The target was the C-type lectin domain of human lymphocyte antigen 75.

Target sequence: YEDGIYSVIQKKVTWYEALNMCSQSGGHLASVHNQNGQLFLEDIVKRDGFPLWVGLSSHDGSESSFEWSDGSTFDYIPWKGQTSPGNCVLLDPKGTWKHEKCNSVKDGAICYK

Starting minibinder sequence: DLAEELREFLKENVKDPNVPIHIRPFKNGSVQVIILKRRSPDDDDDAYVIGYIVRALDDDTVELYNPDTGYRAEISKDELREILKEAINQ

Computed backbone of the complex, before any changes:
Amino acid sequence: YEDGIYSVIQKKVTWYEALNMCSQSGGHLASVHNQNGQLFLEDIVKRDGFPLWVGLSSHDGSESSFEWSDGSTFDYIPWKGQTSPGNCVLLDPKGTWKHEKCNSVKDGAICYK
Amino acid sequence: DLAEELREFLKENVKDPNVPIHIRPFKNGSVQVIILKRRSPDDDDDAYVIGYIVRALDDDTVELYNPDTGYRAEISKDELREILKEAINQ
């Protein structure tokens, strides 16, 4: 999608570990900037069947403080309304964008290169 | 700026250059500091990961915040440097 390569890490990782693994592969945790990109990532998670970390983190947990770890502009909000507490974001197989603690161990992540 | 000060300090003080360190500034001037500590190359499950948010309060004082535990403290930059020096080398 968009002239890049998406890959899924299938390993129990925190968001911090996922960030590093994507970086060591020469890429970034995935970001989204429009509805088409959102639907593409949601299809990946549905296919794999487990929650995946994405490239959002927050300095205080508020919605206004989230920034993409790849440095791209946070110009599109993929979730609606209320969110759970947490400074990092994962995407579950039901298409829910969840805020989670960054040190929570999850089953994988999506990298983009 | 605070991110550059921390990058320079950690680069000068890391004993093992293979310890992954990520310094990420936010737009408000806060800095995320991520250190992935590995005691052994063959023991991934025992890796200790530190994620702090650091915000300058004045020239010599910062707020240190661990969003995963809720710990917050106002400390001197000297105290921050000692905490980070231990984190990268233990």
């Amino acid at each position: 999608y968009e002239d890049g390569i998406y890959s899924v890490i299938q390993k129990k990782v925190t968001w911090y570990e996922a960030l590093n693994m994507c970086s060591q592969s020469g890429g970034h945790l995935a970001s989204v900037h429009n509805q088409n990109g959102q639907l593409f990532l949601e299809d990946i998670v549905k296919r794999d069947g487990f929650p995946l970390w994405v490239g959002l983190s927050s300095h205080d947990g508020s919605e206004s403080s989230f920034e993409w770890s790849d440095g791209s502009t946070f110009d599109y909000i993929p979730w609606k309304g209320q969110t759970s507490p947490g400074n990092c974001v994962l995407l579950d197989p039901k298409g829910t964008w969840k805020h989670e603690k960054c040190n929570s161990v999850k089953d994988g992540a999506i990298c983009y290169k | 700026d605070l991110a550059e000060e921390l990058r320079e300090f950690l680069k000068e003080n890391v004993k093992d250059p293979n310890v992954p360190i990520h310094i990420r500034p936010f737009k408000n001037g806060s800095v995320q500091v991520i250190i992935l500590k590995r005691r052994s190359p063959d023991d991934d499950d025992d890796a200790y990961v530190i994620g702090y948010i650091v915000r300058a309060l004045d020239d010599d004082t910062v707020e240190l915040y661990n969003p995963d535990t809720g710990y917050r403290a106002e400390i001197s930059k000297d105290e921050l440097r000692e905490i980070l020096k231990e984190a990268i080398n233990q």

All structures and binding effects described here were predicted by computation, and none was measured.

The first variant carried p.Phe26His in strand 1 of the binder, where phenylalanine had rested against target Ser57, Ser58, His59 and Glu67. The predicted outcome was a complex about as stable as that of the parent, the best design so far. Histidine lost the serine contacts but kept target Glu67 and hydrogen-bonded to target His59, so one ring could apparently stand in for another. The replacement was not kept.

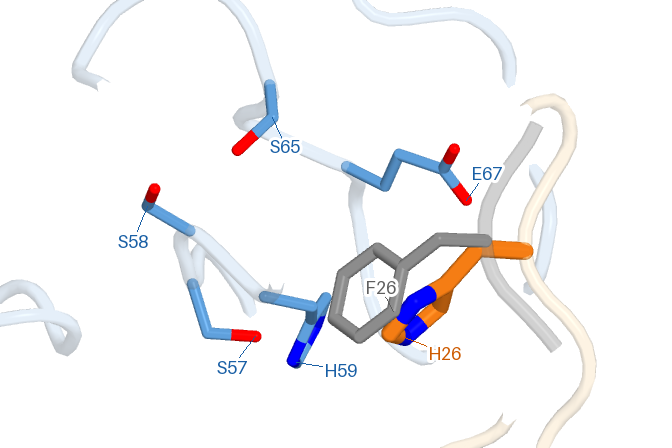
The p.Phe26His site, with the old side chain gray, the new one orange, and target residues including Ser57, His59 and Glu67 blue. These views use one predicted model apiece and draw its polar contacts as dashes; the discussion ignores those that don't recur across predictions.

Next came p.Pro25Val, p.Ser30Thr and p.Ala47Arg, in strands 1, 2 and 3. Ser30 had contacted target His59, while Pro25 and Ala47 had grazed target Glu67 and Glu17, respectively. If these replacements were made, the binder was expected to bind about equally well. Val25 and Thr30 behaved like their predecessors, and Arg47 formed a salt bridge with target Glu17, perhaps offset by contacts lost elsewhere. The parent stayed.

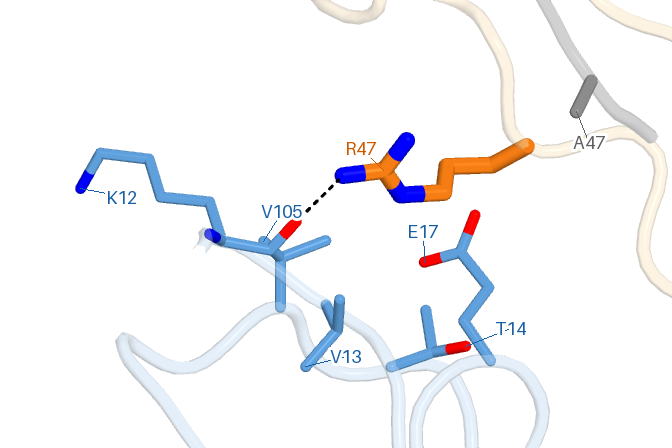
The p.Ala47Arg site near target Lys12, Glu17 and Val105, with the old binder overlaid on the new pose.

The replacement p.Pro20Asn removed a strand 1 proline that had lain against the target's Asn20. With it in place, predicted binding rose, and this variant became the parent. The new asparagine touched the same target residue, so contacts did not explain the gain. Possibly the strand benefited from the backbone NH that proline lacks.

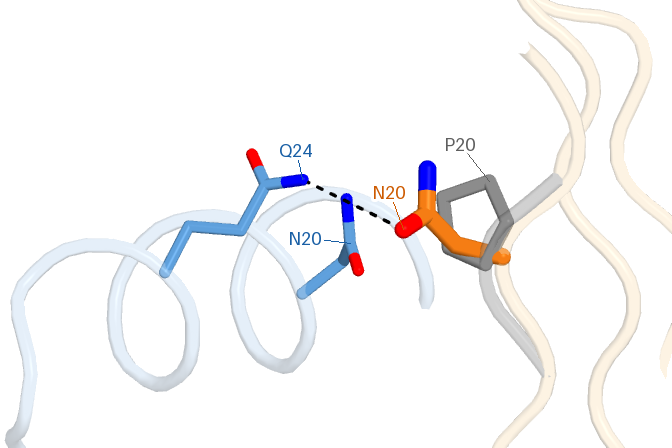
The binder's p.Pro20Asn beside target Asn20 and Gln24.

Another variant combined p.Arg24Met (strand 1), p.Tyr65Gln (strand 4) and p.Asp68Thr (a loop). Arg24 had hydrogen-bonded to target Ser57 and touched Ser69, Tyr65 had brushed target His59, and Asp68 had hydrogen-bonded to target Tyr16 and the backbone of Cys102 and Asn103. In terms of predicted binding, the variant was slightly inferior to the parent and was dropped. Met24 lay against target Trp15 and Ser69, Gln65 had no lasting partner, and Thr68 kept only target Asn103. The missing hydrogen bonds probably mattered.

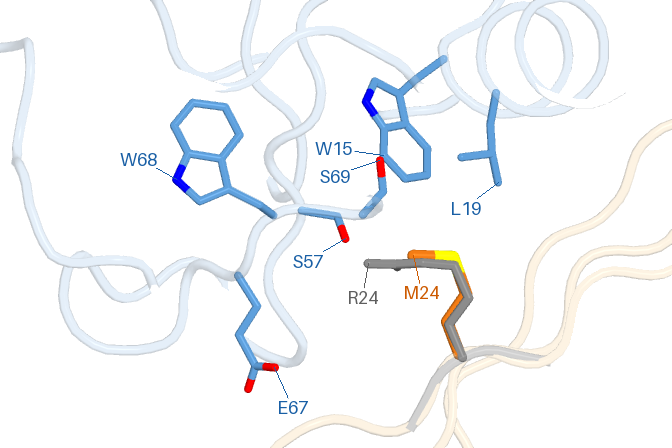
The p.Arg24Met site with target Trp15, Ser57 and Ser69.

In a binder loop, p.Asp44Gln neutralized an aspartate that had scarcely reached target Lys11. The modeled complex suggested no real change in binding, and the parent stood. Glutamine made equally faint contact, consistent with a peripheral position.

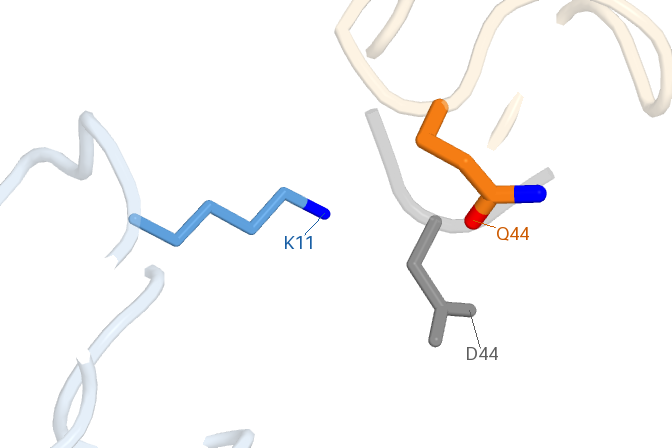
The p.Asp44Gln site near target Lys11.

Tried alone, p.Ser30Thr altered a strand 2 serine that only skimmed target His59 in this parent. The computed outcome was essentially unchanged stability of the complex. Threonine, with its extra methyl group, met that histidine more fully, apparently to little effect, and was not retained.

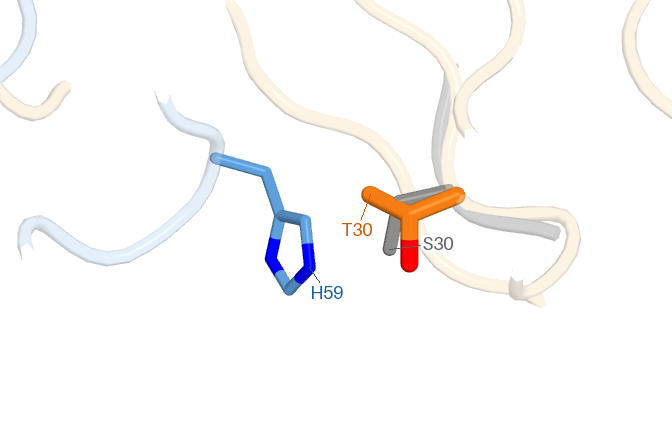
The p.Ser30Thr site beside target His59.

The replacements p.Phe26Arg, p.Asp45Gln and p.Asp68Leu came together. Phe26 had covered target Ser57 to His59 and Glu67, loop residue Asp45 had grazed target Lys11, and Asp68 had hydrogen-bonded to target Tyr16, Cys102 and Asn103. If all three were made, the binder was predicted to bind far worse, and they were discarded. The binder could not be placed reliably, leaving its new contacts unknown. Losing a ring and a polar anchor at once may have been too much.

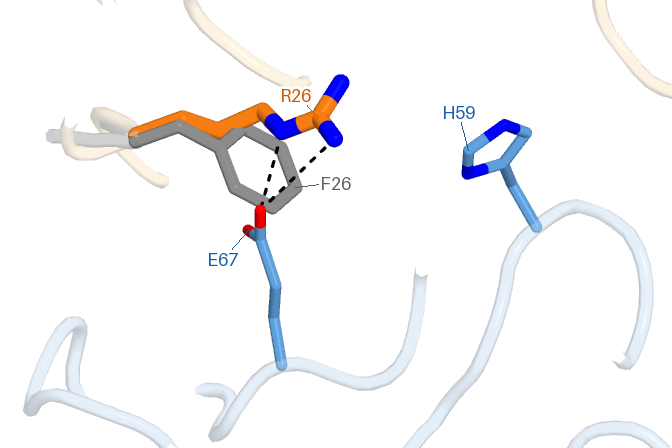
The p.Phe26Arg site with target His59 and Glu67, the old binder overlaid on the new pose.

A related variant joined p.Phe26Arg to p.Leu36Phe and p.Ala47Arg. Phe26 had covered the patch around target His59, Leu36 in strand 2 had contacted target Glu17 and Asn20, and Ala47 had brushed that glutamate. With these in place, predicted binding fell, so the parent stayed. The binder shifted on the target: Arg26 hydrogen-bonded to target Ser57 and paired with Glu67, Phe36 added target Tyr16, and Arg47 remained marginal. The new salt bridge evidently did not ensure a better fit, although no single replacement could be blamed.

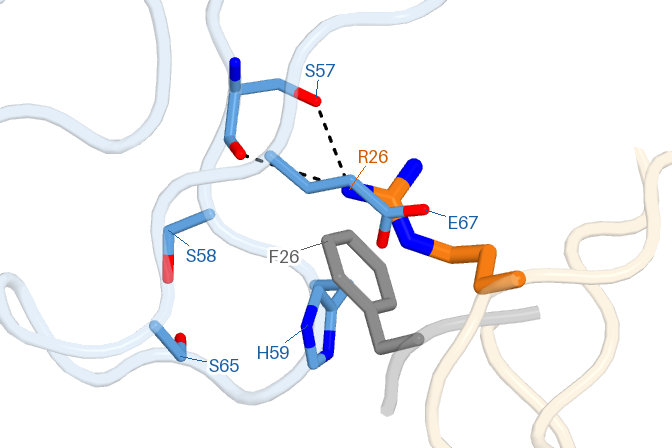
The p.Phe26Arg site among target Ser57, His59 and Glu67.

Next were p.Phe26Tyr, p.Lys27His and p.Ile53His. Phe26 and strand 3 residue Ile53 had both leaned on target His59, while loop residue Lys27 had made a backbone hydrogen bond to target Glu67. For binding, the variant was computed to be on par with the parent, which was retained. Tyr26 hydrogen-bonded to target Ser57, His27 added a bond to target Glu67, and His53 bonded to the backbone of target His59. Such bonds may only have repaid the cost of displacing water.

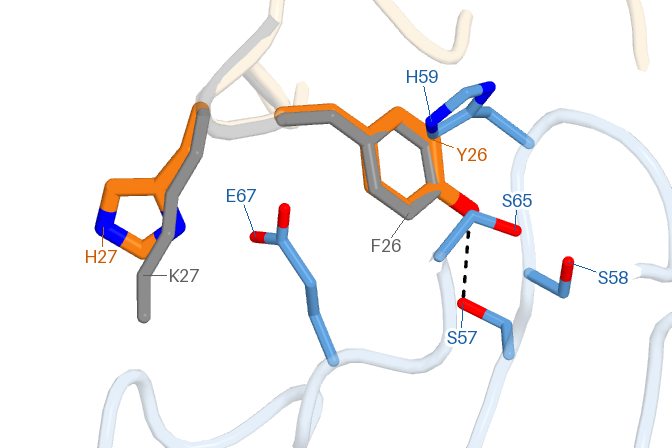
The p.Phe26Tyr and p.Lys27His sites with target Ser57, His59 and Glu67.

Another variant carried p.His22Gln, p.Ser30Thr and p.Ile53Tyr. His22, in strand 1, had rested on target Leu19 and Asn20, hydrogen-bonding to the latter, while Ser30 had skimmed target His59 and Ile53 had pressed against it. The modeled complex suggested much looser binding, and the set was rejected. Gln22 kept the hydrogen bond but lost packing against target Asn20, and Tyr53 bonded to the backbone of target Ser58. Since p.Ser30Thr alone had been neutral, the lost ring at binder position 22 or the added bulk at 53 was the likelier cause.

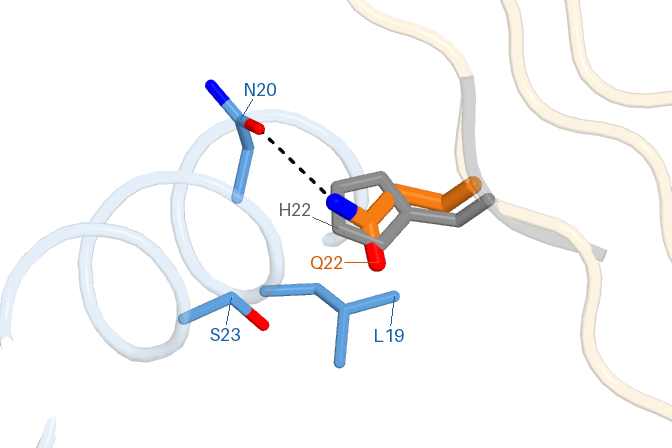
The p.His22Gln site with target Leu19, Asn20 and Ser23.

The replacement p.Asp44Met revisited the loop aspartate at the fringe of target Lys11. Its predicted outcome was a complex of about the same stability, and it was not kept. Methionine settled against the lysine, but binder Arg38 also came near that positive charge, perhaps cancelling any benefit.

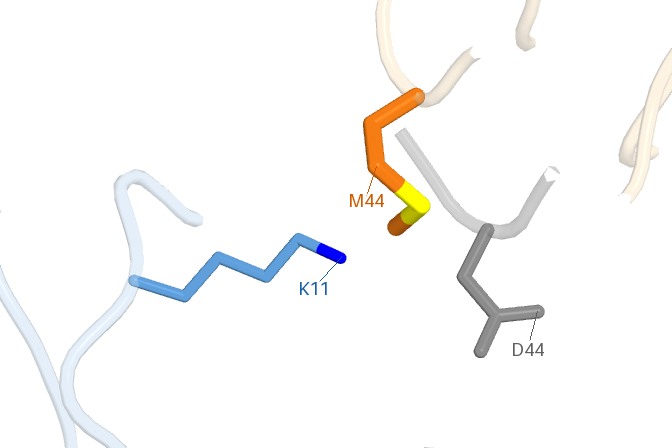
The p.Asp44Met site near target Lys11, with the old binder overlaid on the new pose.

With p.Phe26Ala, the ring that had spanned target Ser57, Ser58, His59 and Glu67 was removed. If this replacement alone was made, the binder was expected to bind worse, so phenylalanine stayed. Alanine reached only target His59. Because histidine had been tolerated here, the patch probably needed a broad, flat side chain more than phenylalanine specifically.

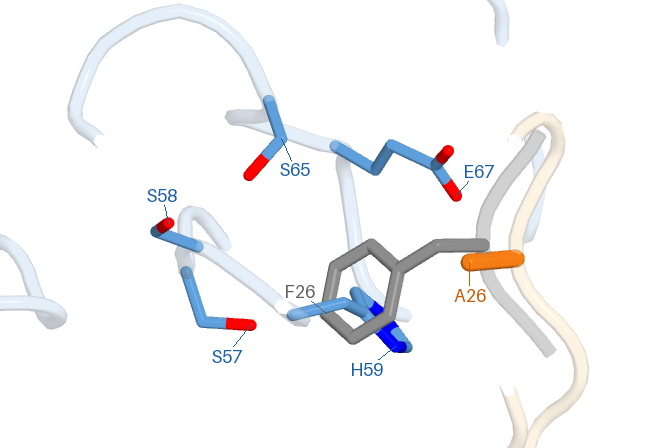
The p.Phe26Ala site with target Ser57, Ser58, His59 and Glu67.

On its own, p.Leu36Phe enlarged the strand 2 leucine that had touched target Glu17 and Asn20. With it in place, modeled binding fell, and leucine was retained. The ring added target Tyr16, but binder Asn20 and His22 lost packing against target Asn20, as did binder Val49 against target Glu17. The bulk seemingly disturbed its neighbors, and might also have hurt the earlier combination containing it.

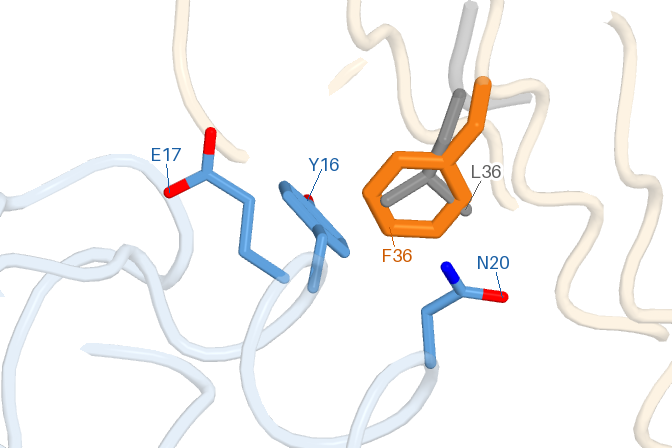
The p.Leu36Phe site with target Tyr16, Glu17 and Asn20.

Strand 3 then received p.Ala47Arg, p.Tyr48Phe and p.Gly51Ala. Ala47 and Gly51 had just reached target Glu17 and Tyr16, respectively, and Tyr48 had lacked a consistent target partner. In terms of predicted binding, this variant was slightly superior and became the parent. Phe48 took over from binder Val49 against target Tyr16 and Glu17, adding a backbone hydrogen bond to the glutamate. Ala51 also met target Tyr16, while Arg47 stayed peripheral. Better nonpolar cover of that tyrosine plausibly helped, though no replacement was isolated.

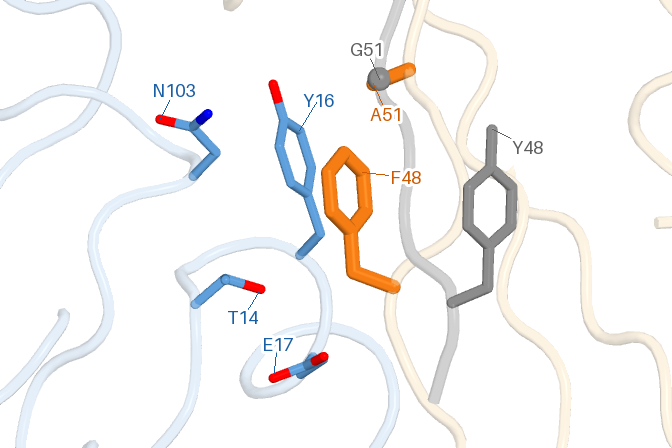
The p.Tyr48Phe and p.Gly51Ala sites with target Tyr16 and Glu17.

Leucines entered through p.His22Leu, p.Phe26Leu and p.Ile34Leu. His22 had engaged target Leu19 and Asn20, Phe26 the patch around target His59, and strand 2 residue Ile34 target Tyr16. The modeled complex pointed to looser binding, and the parent remained. Leu34 preserved its contact, but Leu22 could not supply the side-chain hydrogen bond, and Leu26 touched only target His59 and Glu67. Hydrophobicity alone seemed a poor substitute for rings on this fairly polar surface.

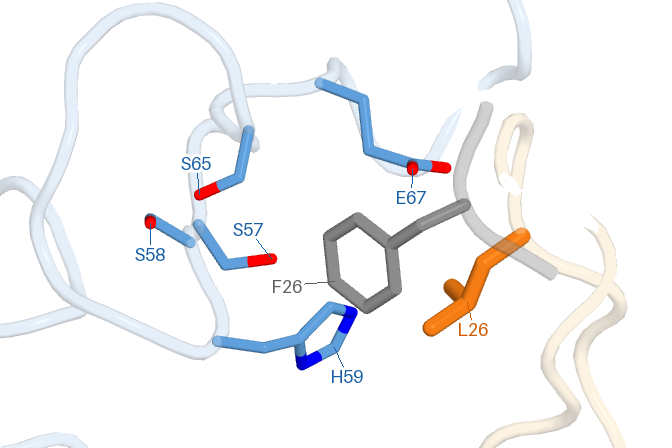
The p.Phe26Leu site with target Ser58, His59 and Glu67.

The loop replacement p.Asp46Tyr removed an aspartate that had hydrogen-bonded to target Asn20 and Gln24. The predicted outcome was a slightly stabilized complex, making this the new parent. Tyrosine merely brushed target Glu17 and Asn20, so its own contacts explained little. Binder Asn20 gained a hydrogen bond to target Asn20, and removing a negative charge near target Glu17 may also have helped.

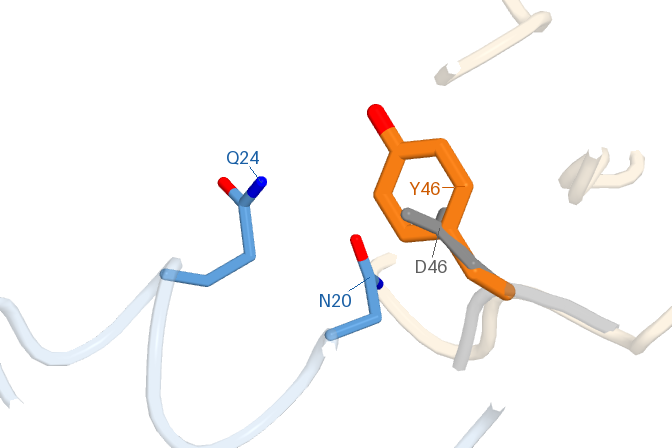
The p.Asp46Tyr site with target Asn20 and Gln24.

A further variant combined p.Arg24Thr, p.Leu36His and p.Tyr65His. Arg24 had lain against target Ser69, Leu36 against target Glu17 and Asn20, and Tyr65 had grazed target His59. If these were made, the binder was predicted to bind far worse, and none was kept. Thr24 and His65 made no sustained contact, while His36 added target Tyr16 and bonded to its backbone. Lost reach at binder position 24, another ring at 36, or both could have been responsible.

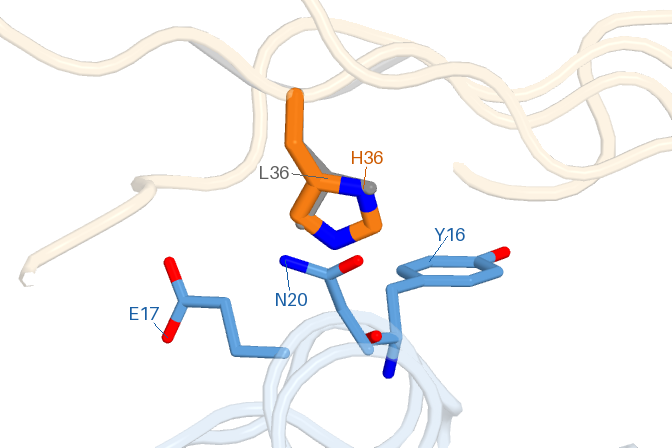
The p.Leu36His site with target Tyr16, Glu17 and Asn20.

The replacement p.Asp45Glu lengthened a loop residue that by then formed a salt bridge with target Lys11. With it in place, computed binding stayed level, and the parent stood. Glutamate kept the bridge, suggesting that the loop accommodated either length.

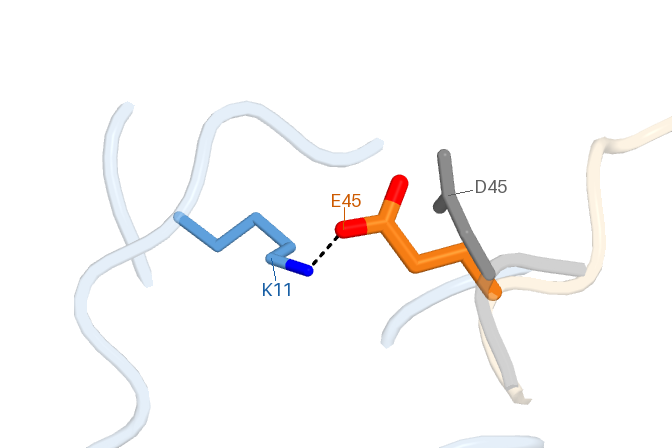
The p.Asp45Glu site beside target Lys11.

In strand 3, p.Arg47Asn exchanged an arginine that had hardly touched target Glu17. In terms of modeled binding, the variant was on par with the parent and was not adopted. Asparagine was just as marginal, implying that the earlier strand 3 gain owed more to binder Phe48, Ala51 or both.

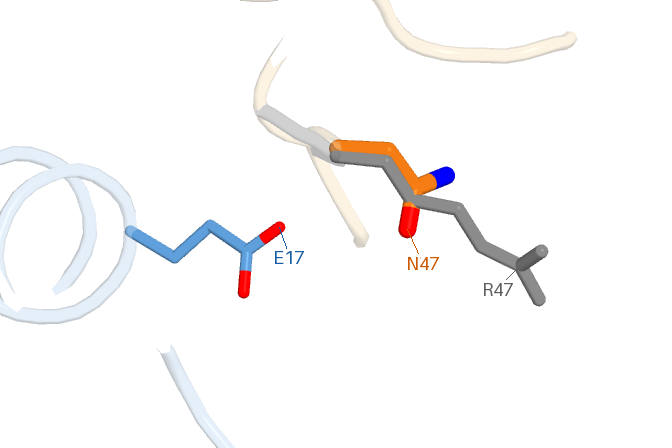
The p.Arg47Asn site near target Glu17.

The best design overall carried p.Pro20Asn, p.Asp46Tyr, p.Ala47Arg, p.Tyr48Phe and p.Gly51Ala. It was predicted to bind far better than the starting design, with moderate confidence in its modeled interface.

Final sequence: DLAEELREFLKENVKDPNVNIHIRPFKNGSVQVIILKRRSPDDDDYRFVIAYIVRALDDDTVELYNPDTGYRAEISKDELREILKEAINQ

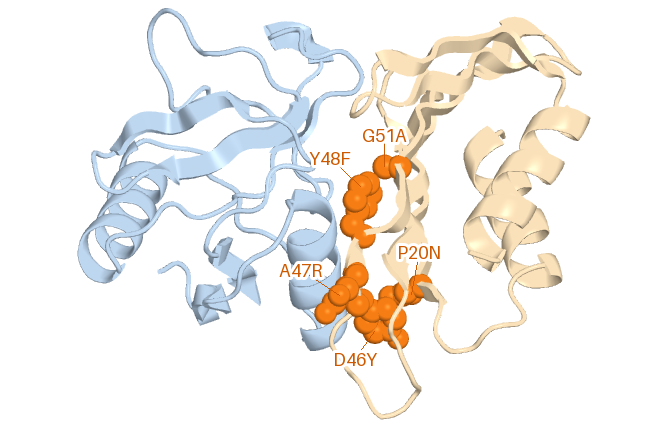
The whole final complex, with the target pale blue, the binder pale orange and side chains differing from the start as orange spheres.

The predictions favored a binder sheet spanning two target patches. At target His59 and Glu67, they favored a ring at binder position 26, whether phenylalanine, histidine or tyrosine, supported by binder Ile53 and the backbone of Lys27. At the target helix bearing Tyr16, Glu17 and Asn20, they favored asparagine over proline at binder position 20, leucine at 36, nonpolar cover from Ile34, Phe48 and Ala51, and, slightly, tyrosine over aspartate at 46. The binder's hydrogen-bonding His22 and Asp68 and its long Arg24 also appeared worth keeping, although that evidence came only from combined replacements.

Binder positions 30, 44 and 47 tolerated the alternatives tried, and either acidic residue at 45 paired with target Lys11. The predictions disfavored stripping the ring from binder position 26 or introducing one at 36, and extra hydrogen bonds or salt bridges did not reliably bring a gain.